# Editing an antibody Fv against the sarcosine oxidase gamma subunit

The target is a protein of the sarcosine oxidase gamma subunit family, from Acetobacteraceae.

Target sequence (residues written without a prefix): MSDVMTASQARFDVAAGPDLRRWVLQGRDAGLAAGAAAFGLSGVPDMLRTAQVAGGTAARLGPHELVFFAEPDRADAICSALQAGLKDIPSSLVEISDRQVAIDISGPDVELVLSSLSPMDFNIRAFPVGMATRTLLAKADGMVWRTGPQSFRLEVWRSFVPYMTEYLQKVACDVRF

Starting Fv (heavy chain H: and light chain L:, each numbered sequentially): VH: QVQLVQSGAEVKKPGSSVKVSCKASGGIDIFSKFSWVRQAPGQGLEWMGWIILGIGNTNYAQKFQGRVIITADESSNTAYMELNSLKSEDTAVYYCAKARRIYDSGTQYIIGTVIDIWGQGTMVTVSS VL: DIVLTQTPLSLPVSLGDQASISCRSSQSLLDDDGNSFLHWYLQKPGQSPKLLIYKVSNRASGVPDRFSGSGSGTDFTLKISRVEAEDLGVYFCSQTDESFTTTFGAGTKLELK

Structure prediction before any mutation:
């Protein structure tokens, strides 16, 4: 091993994600279509993809699941529209805002940071911008969403934030060879 | 309102080290990012590095890599900058400053940063 | 390493004048989304720097509308439409790159003739 094999620290930023309102919709095709339309989309997002509206984002996390995110100033209107659009359709709409928080991670080494947390392939060809999926983040269940070329949002239960913080502290101290 | 209060002026000998503190108050959380910036007398501003308070990850300017150590104590909301092997050209005012993140309007992900709130500065004089 | 070059280094003015300060980057600051993270600070005598303009053209809270920023890519300008006594001091441009490295221009001293 030569002296050119040097240790380096991962370069990443970490911030609290935005304070959003959050709903999970579970249903069959008609329920998902009605939820997407009520949210303002032209159709249900493709599997593991996100779609944007003014002040909100929807993510398809499974064949029977959409998650909706809304900025505070749009959230009441979105909630009312979802309830009205789903009223007569078999489905389950549950607000999860109080239970789930976002942590934003970004930077040139963000994929390296995430690879230490999850067995998924975070290369941009395998995990493009706008992709979102459920996975384990270390020992915590969560959602990972690539929000930009070098940025991800981690959605985790509020109670796991101290655990994730300790894990990120460990990543910050780790030496890479 | 966020306030940054720095430790007092120091006079040091060449070859020694200095450690400047920066205590933050107000709207501070574990993700708060603090930069250190210095200014030699009559000269411009020179960024040295940053730290995230509760995570402890750092980024250093290449000029200072190996001589500067930036640390933080989350329990006291205090960041520290230690500069080793001091030389007379290290005579400067050392500022701590808090960055603010700039977010995308749609997804609200971080697209950039800006240094926003500055401490009062700490004069470090290196002379024999 | 991104270098910011400010011109002029000294700008003598009379109160009420327009003032224009240039900042040029050694490489484009334009990201994939069309943003440039170019900022302006004012340091008054004996004081810490204060943020004036962020992300090219956005005034920081409490900054008068006589301050405006413009530019794109490599060339950026700070303008003051009517210089007041409180505007005197040293102006710095700054950028933060995608590797989180921040650099500053050398400064432009705005001073009375």
């Amino acid at each position: 091993m030569s002296d050119v094999m040097t240790a380096s620290q991962a370069r990443f930023d970490v911030a609290a994600g935005p304070d959003l309102r959050r709903w999970v919709l579970q249903g069959r095709d008609a329920g998902l279509a009605a939820g997407a339309a009520a949210f303002g989309l032209s159709g249900v997002p493709d599997m593991l993809r996100t779609a944007q509206v003014a002040g909100g984002t929807a993510a398809r996390l499974g064949p029977h699941e959409l998650v909706f995110f809304a900025e505070p100033d749009r959230a009441d209107a979105i909630c009312s529209a979802l309830q009205a659009g789903l009223k007569d359709i078999p489905s389950s709409l549950v607000e999860i805002s109080d239970r789930q928080v976002a942590i934003d991670i970004s930077g040139p080494d963000v994929e390296l940071v995430l690879s230490s947390l999850s067995p998924m392939d975070f290369n941009i060809r395998a995990f493009p911008v706008g992709m979102a999926t459920r996975t384990l983040l270390a020992k915590a269940d969560g959602m990972v969403w690539r929000t930009g070329p070098q940025s991800f949002r981690l959605e985790v239960w509020r109670s796991f934030v101290p655990y994730m913080t300790e894990y990120l502290q460990k990543v910050a101290c780790d030496v890479r060879f | 309102q966020v306030q940054l209060v720095q430790s007092g002026a120091e006079v040091k000998k060449p070859g020694s080290s200095v450690k400047v503190s920066c205590k933050a108050s107000g709207g501070i959380d574990i993700f708060s990012k603090f930069s250190w910036v210095r200014q030699a007398p009559g000269q411009g501003l020179e960024w040295m590095g940053w730290i995230i308070l509760g995570i402890g990850n750092t980024n250093y300017a290449q000029k200072f890599q190996g001589r500067v150590i930036i640390t933080a104590d989350e329990s006291s909301n205090t960041a520290y900058m230690e500069l080793n092997s001091l030389k007379s050209e290290d005579t400067a005012v050392y500022y701590c400053a808090k960055a603010r993140r700039i977010y995308d309007s749609g997804t609200q992900y971080i697209i950039g940063t800006v240094i926003d709130i500055w401490g009062q500065g700490t004069m470090v004089t290196v002379s024999s | 390493d991104i270098v910011l070059t400010q011109t002029p280094l000294s700008l003598p003015v009379s109160l009420g004048d327009q003032a224009s300060i240039s900042c040029r980057s050694s490489q484009s600051l334009l990201d994939d989304d069309g943003n440039s993270f170019l900022h302006w600070y004012l340091q008054k005598p004996g004081q810490s720097p204060k943020l004036l303009i962020y992300k090219v053209s956005n005034r920081a809270s409490g900054v008068p509308d006589r301050f405006s920023g413009s530019g794109s890519g490599t060339d950026f300008t700070l303008k003051i439409s009517r210089v007041e006594a409180e505007d005197l001091g040293v102006y710095f441009c700054s950028q933060t790159d995608e590797s989180f490295t921040t650099t500053f221009g050398a400064g432009t001293k705005l001073e009375l003739k």

Every structure and binding effect described here is inferred by computation, not observed in an experiment.

## H:I30S and H:F31Y

In this model, H:I30S with H:F31Y appears to leave the binder far worse at binding the target than the reference, which is the best design so far and at this point the starting Fv.

In the reference's CDR-H1, H:I30 rests against T165 on a target helix, while H:F31 lies over V14, A15, A16 and I103. The candidate has no reliable docking arrangement, so its contacts are unknown. Both edits add polarity at a mostly nonpolar patch, a plausible cost, but their effects cannot be separated. Neither is kept.

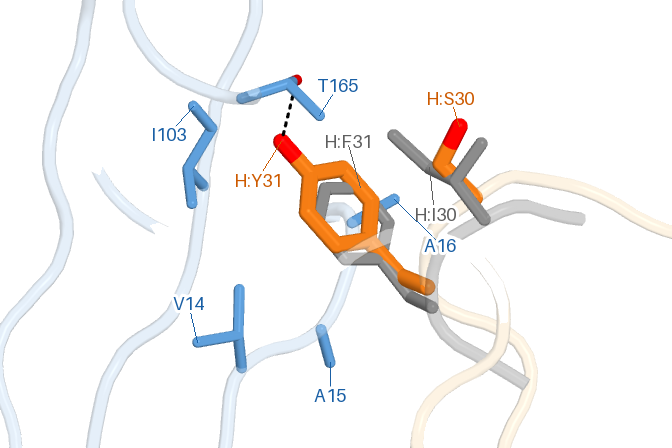
H:I30S and H:F31Y near target V14, A15, A16, I103 and T165, with old side chains gray, new ones orange and target residues blue. Dashes in these pictures mark polar contacts in a single prediction; the text goes by what most predictions agree on, which may be fewer bonds.

## H:F31Y and H:G54H

The variant carrying H:F31Y and H:G54H is predicted to lose much of its affinity.

H:Y31 keeps the phenylalanine's contacts and adds a hydrogen bond to T165. In CDR-H2, H:H54 preserves the glycine's backbone hydrogen bond to Q169. Elsewhere, H:E74 bonds to Q169 and H:I110 meets D104, but H:I30 leaves T165, H:Y109 leaves S151 and L:F100 leaves F12. The larger side chains may disturb the overall fit, despite the added hydrogen bonds. Both edits are dropped.

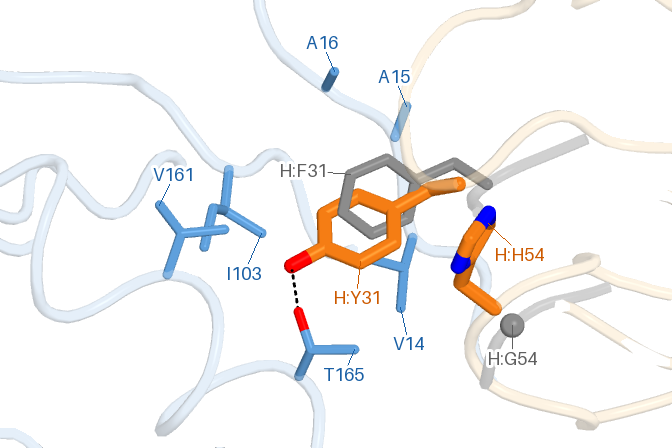
H:F31Y and H:G54H with target V14, A15, A16, I103, V161 and T165.

## H:N57K

Introducing H:N57K is expected to lower binding to the target sharply.

H:N57, in CDR-H2, donates a hydrogen bond to the backbone of F12 and sits against F12 and A172. With lysine, the model cannot place the binder with confidence. A short, neutral amide suits a nearby backbone partner, whereas lysine probably overshoots it and brings charge into nonpolar surroundings. Asparagine stays.

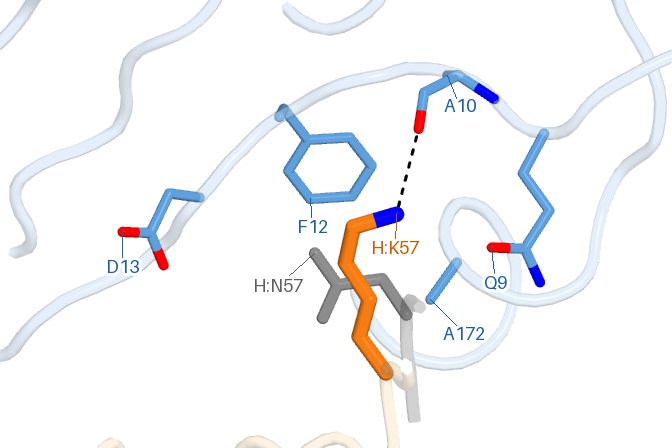
H:N57K beside target Q9, A10, F12, D13 and A172.

## H:K33H

The change is H:K33H, and the predicted hold on the target is much looser.

H:K33, in CDR-H1, forms a salt bridge with D13 on a target strand. Histidine, shorter and mostly uncharged at neutral pH, only grazes that aspartate. H:I52 also loses D13, and L:F100 loses F12 and P108. The salt bridge therefore seems to steady the surrounding interface, and lysine is retained.

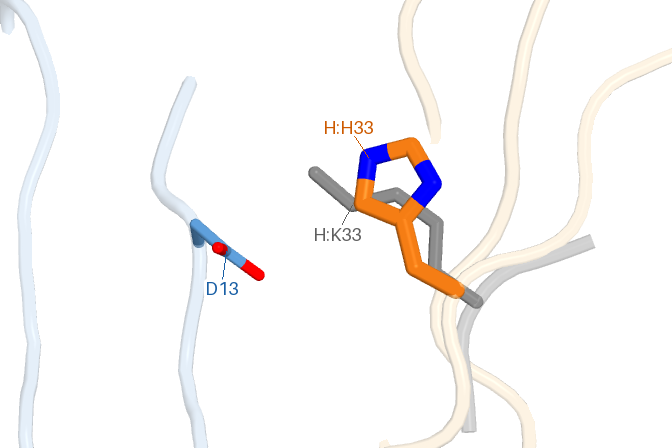
H:K33H next to target D13.

## H:I30F and H:G54K

With H:I30F and H:G54K, the binder may well bind far less avidly, according to the model.

The original residues both meet the target helix, H:I30 at T165 and H:G54 at Q169. No dependable complex emerges for the candidate. Added bulk along the helix is a possible cause, though either edit could be responsible. The reference stands.

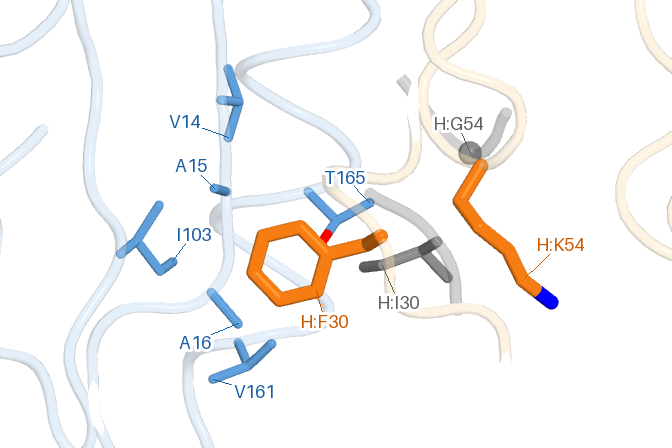
H:I30F and H:G54K, overlaid on the earlier design's pose, with target V14, A15, A16, I103, V161 and T165.

## H:G54R

Judging by the prediction, H:G54R probably leaves the binder binding much less tightly.

Here position H:54 changes alone, and the complex that held its backbone against Q169 is no longer modelled convincingly. Glycine takes little room and can adopt backbone angles that strain other residues. Either property could explain why the candidates with histidine, lysine or arginine here all fare poorly. The edit is discarded.

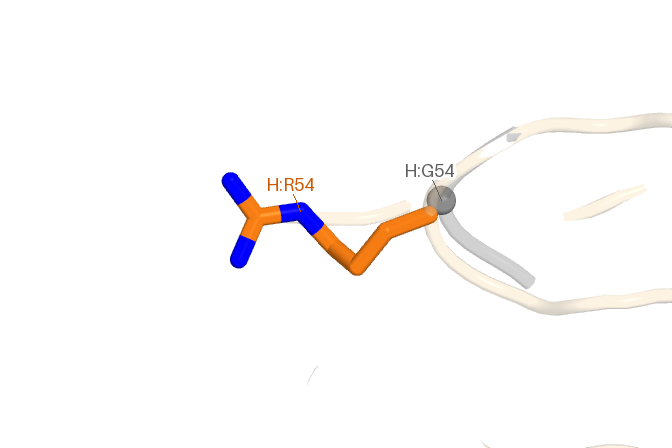
H:G54R, with no target residue near enough to be drawn.

## H:I55F

In this model, H:I55F appears to leave the binder about as good at binding as before.

H:I55, in CDR-H2, lies between F12 and the helix residues T165 and L168. Phenylalanine keeps those helix contacts and trades F12 for V14 and Q169. Meanwhile, L:F100 gains S106 and H:I30 loses T165. This largely hydrophobic site seems to accommodate a ring, with gains and losses roughly cancelling. The reference keeps isoleucine.

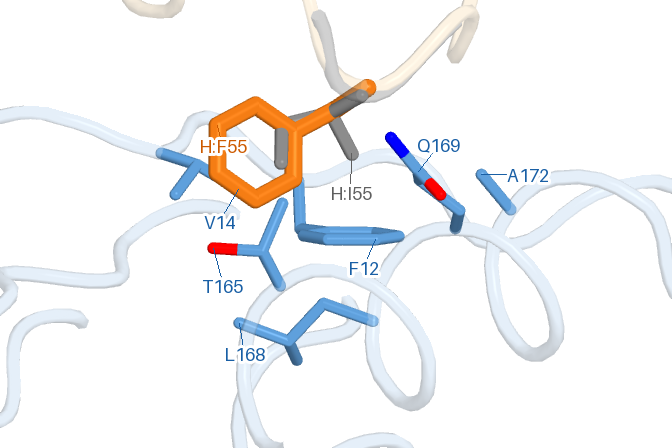
H:I55F among target F12, V14, T165, L168, Q169 and A172.

## H:G54H

The H:G54H variant is predicted to suffer a large loss of affinity.

Without H:F31Y alongside it, histidine gives no trustworthy binding geometry, so the fate of the Q169 hydrogen bond is unknown. This edit alone could account for the earlier pair's result, which leaves the effect of H:F31Y unresolved. Glycine remains.

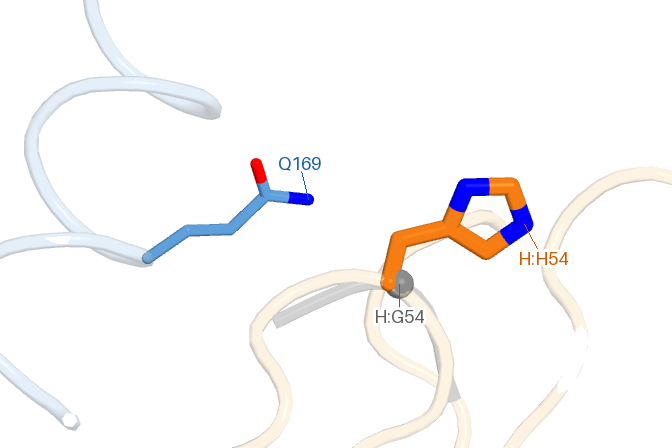
H:G54H near target Q169.

## H:G106V

Introducing H:G106V is expected to raise binding to the target.

H:G106, in CDR-H3, only brushes E71, and valine makes no consistent target contact. The differences lie nearby: H:Y109 gains a hydrogen bond to Q52 while leaving G148 and S151, and H:I110 reaches D104. Valine restricts the backbone and may reshape the loop, but its own contacts do not explain the gain. This candidate becomes the reference.

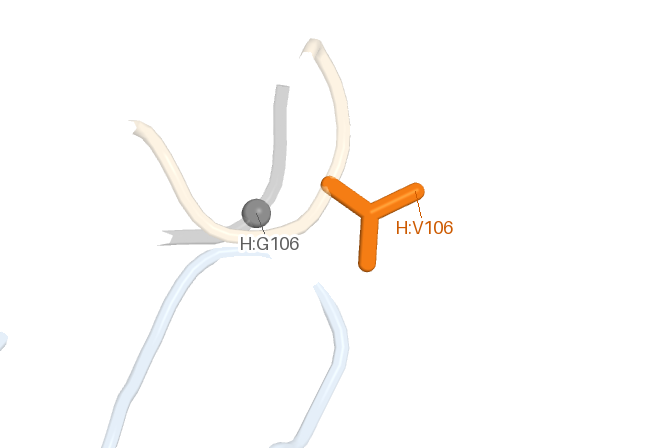
H:G106V, with no target residue within drawing range.

## H:Y103R

The change is H:Y103R, and the predicted hold on the target is tighter.

H:Y103, in CDR-H3, makes only glancing contact with A16. Arginine hydrogen-bonds to the A16 backbone and forms a salt bridge with D104. Its long side chain ends in a charged group with several hydrogen-bond donors, well suited to serving both partners. It also approaches the positive R153, but the attractions apparently outweigh that repulsion. H:Y103R joins H:G106V in the reference.

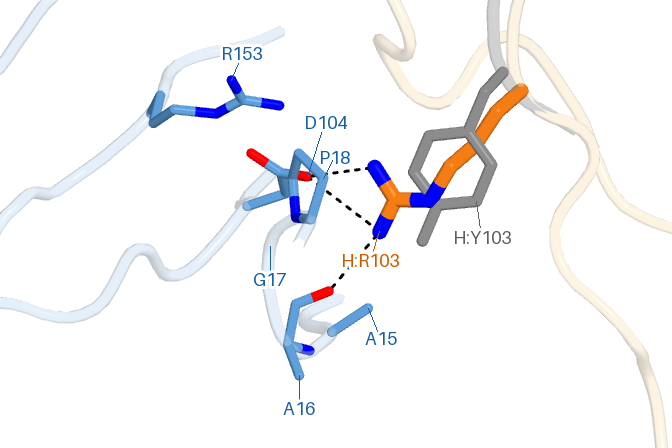
H:Y103R with target A15, A16, G17, P18, D104 and R153.

## L:F100H

With L:F100H, the binder may well bind much less avidly, the model suggests.

L:F100, in CDR-L3, spreads across R11, F12, D13, G107 and P108. Histidine retains only D13. Although it is also aromatic, its ring is smaller and more polar, and probably covers this surface less well. Phenylalanine is kept.

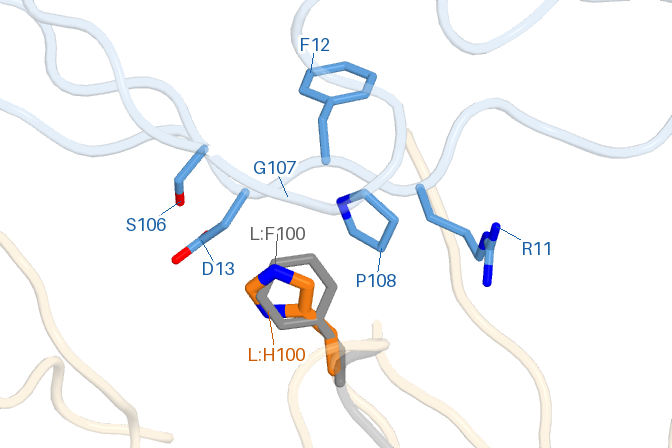
L:F100H against target R11, F12, D13, S106, G107 and P108.

## H:Q108L and H:Y109R

Probably, H:Q108L together with H:Y109R leaves the binder binding more tightly, going by the prediction.

In CDR-H3, H:L108 keeps the glutamine's contacts with P18 and E71 and restores a backbone hydrogen bond to R153 seen in the starting design. H:Y109 had hydrogen-bonded to Q52 and W145 and rested on W145 and T147, whereas H:R109 lies along T147 and G148. H:I110 loses D104.

Leucine may suit the nonpolar ring of P18, and arginine's long stem can lie along a strand. Neither edit is tested alone, so the credit belongs to the pair, and both enter the reference.

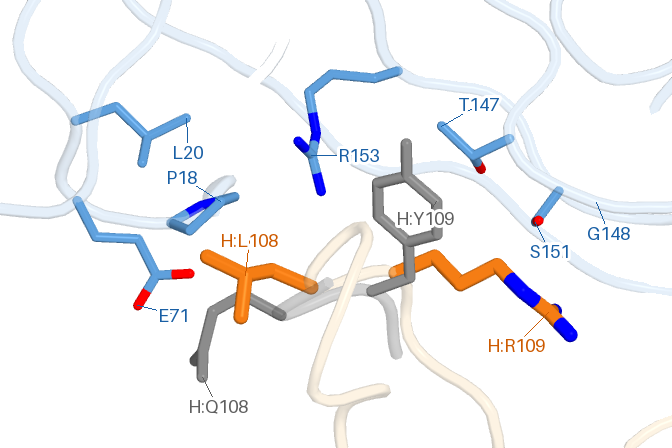
H:Q108L and H:Y109R with target P18, L20, E71, T147, G148, S151 and R153.

## H:V106G

In this model, H:V106G appears to leave the binder essentially no better or worse at binding.

In the current reference, H:V106 leans on Q52, while glycine only skims Q52 and E71. Valine's earlier advantage may depend on the rest of the loop, which has since changed at H:103, H:108 and H:109. The reversal offers no gain, so valine stays.

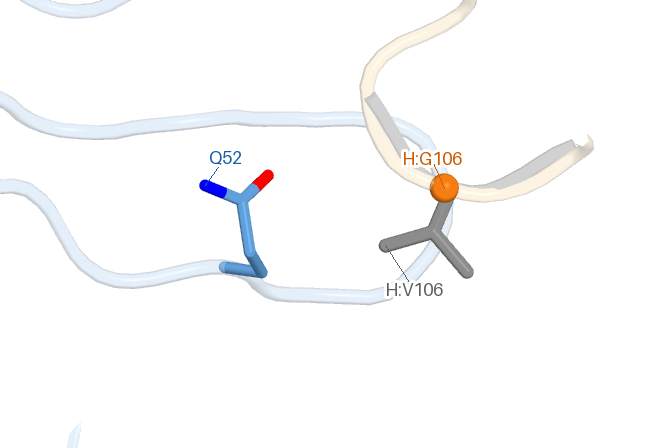
H:V106G beside target Q52.

## H:I55L and H:R103M

The variant combining H:I55L and H:R103M is computed to have far lower affinity.

H:I55 now nestles against F12, V14 and L168, and H:R103 engages A16 and D104. The candidate's placement is too uncertain to assign contacts. Methionine cannot reproduce arginine's salt bridge, and leucine branches differently from isoleucine. Either could contribute, and neither is adopted.

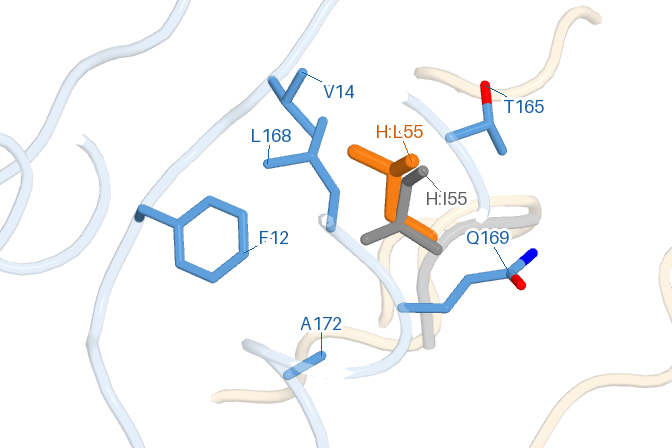
H:I55L, overlaid on the earlier design's pose, among target F12, V14, T165, L168, Q169 and A172.

## H:G54H in the updated reference

Introducing H:G54H into this background is expected to lower binding greatly.

The binder shifts on the target, and H:H54 gives up the Q169 hydrogen bond for a faint contact with target R99. H:I55 loses V14, H:N57 loses A172 and H:T107 loses W145. The CDR-H3 edits evidently do not relieve the apparent need for glycine, and the reference is unchanged.

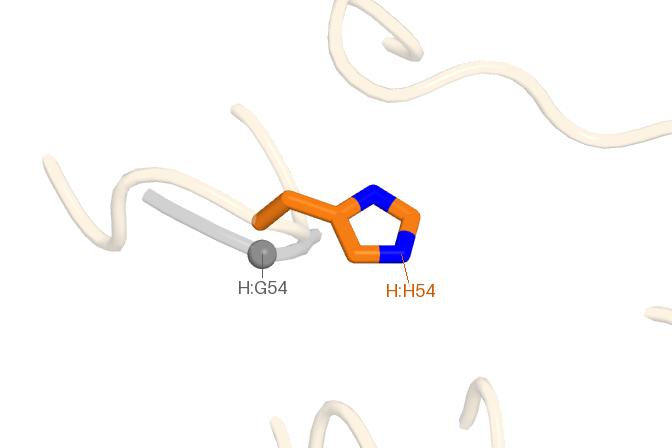
H:G54H, with the old binder overlaid on the new pose and no target residue close enough to show.

## H:I30M

The change is H:I30M, and the predicted hold on the target is neither appreciably tighter nor looser.

Methionine touches T165 just as isoleucine does, and the other contacts persist. A flexible nonpolar side chain seems able to do the same job against this helix. The reference keeps H:I30.

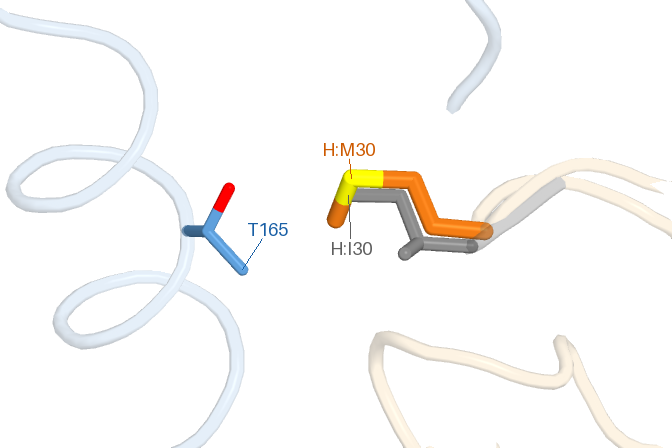
H:I30M next to target T165.

## H:S105L

With H:S105L, the binder may well bind far less avidly, by the model's estimate.

H:S105, in CDR-H3, has only marginal contact with E71, yet the leucine candidate yields no credible bound arrangement. So slight a contact does not explain the loss, although a bulky hydrophobic residue might alter the loop's shape. Serine is retained.

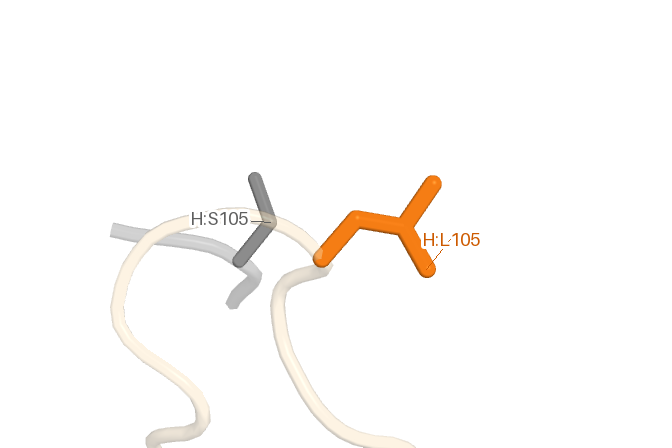
H:S105L, overlaid on the earlier design's pose, with no target residue near enough to appear.

## The resulting design

The best design carries H:Y103R, H:G106V, H:Q108L and H:Y109R, all in CDR-H3. It is predicted to bind far better than the starting Fv, and its interface is modelled with confidence.

Final sequence: VH: QVQLVQSGAEVKKPGSSVKVSCKASGGIDIFSKFSWVRQAPGQGLEWMGWIILGIGNTNYAQKFQGRVIITADESSNTAYMELNSLKSEDTAVYYCAKARRIRDSVTLRIIGTVIDIWGQGTMVTVSS VL: DIVLTQTPLSLPVSLGDQASISCRSSQSLLDDDGNSFLHWYLQKPGQSPKLLIYKVSNRASGVPDRFSGSGSGTDFTLKISRVEAEDLGVYFCSQTDESFTTTFGAGTKLELK

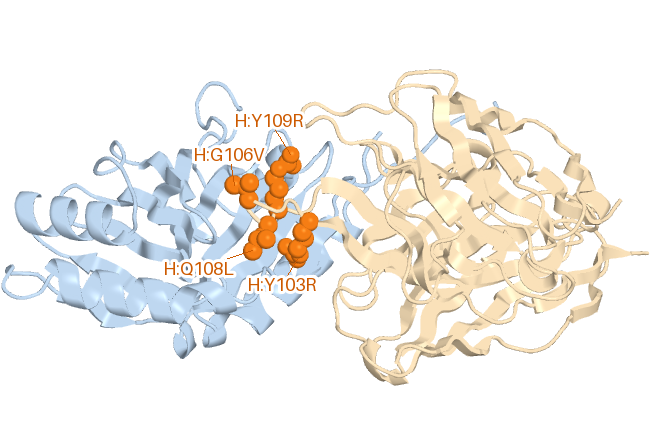
The whole final complex, with the target pale blue, the binder pale orange and side chains that differ from the start as orange spheres.

## What this target wants from a binder

The predictions favor a close fit along the target's F12 to A16 stretch. Positive side chains at H:K33 and H:R101 pair with D13, while H:N57, H:R101 and H:R103 hydrogen-bond to the target backbone. H:R103 also reaches the acidic D104. Nonpolar H:F31, H:I52, H:I55 and L:F100 supply the surrounding packing.

At the helix, they favor glycine at H:54, beside Q169, with hydrophobic neighbors. Methionine at H:30 and phenylalanine at H:55 are tolerated without clear benefit.

In CDR-H3, they favor H:L108 and H:R109 together, against P18 and the T147–G148 strand, with the backbones of H:T107 and H:L108 bonded to R153. Valine and glycine serve about equally at H:106 in the final loop.

The predictions argue against large side chains at H:54, histidine at H:33 or L:100, lysine at H:57, and leucine at H:105, even though the serine there makes little contact with the target.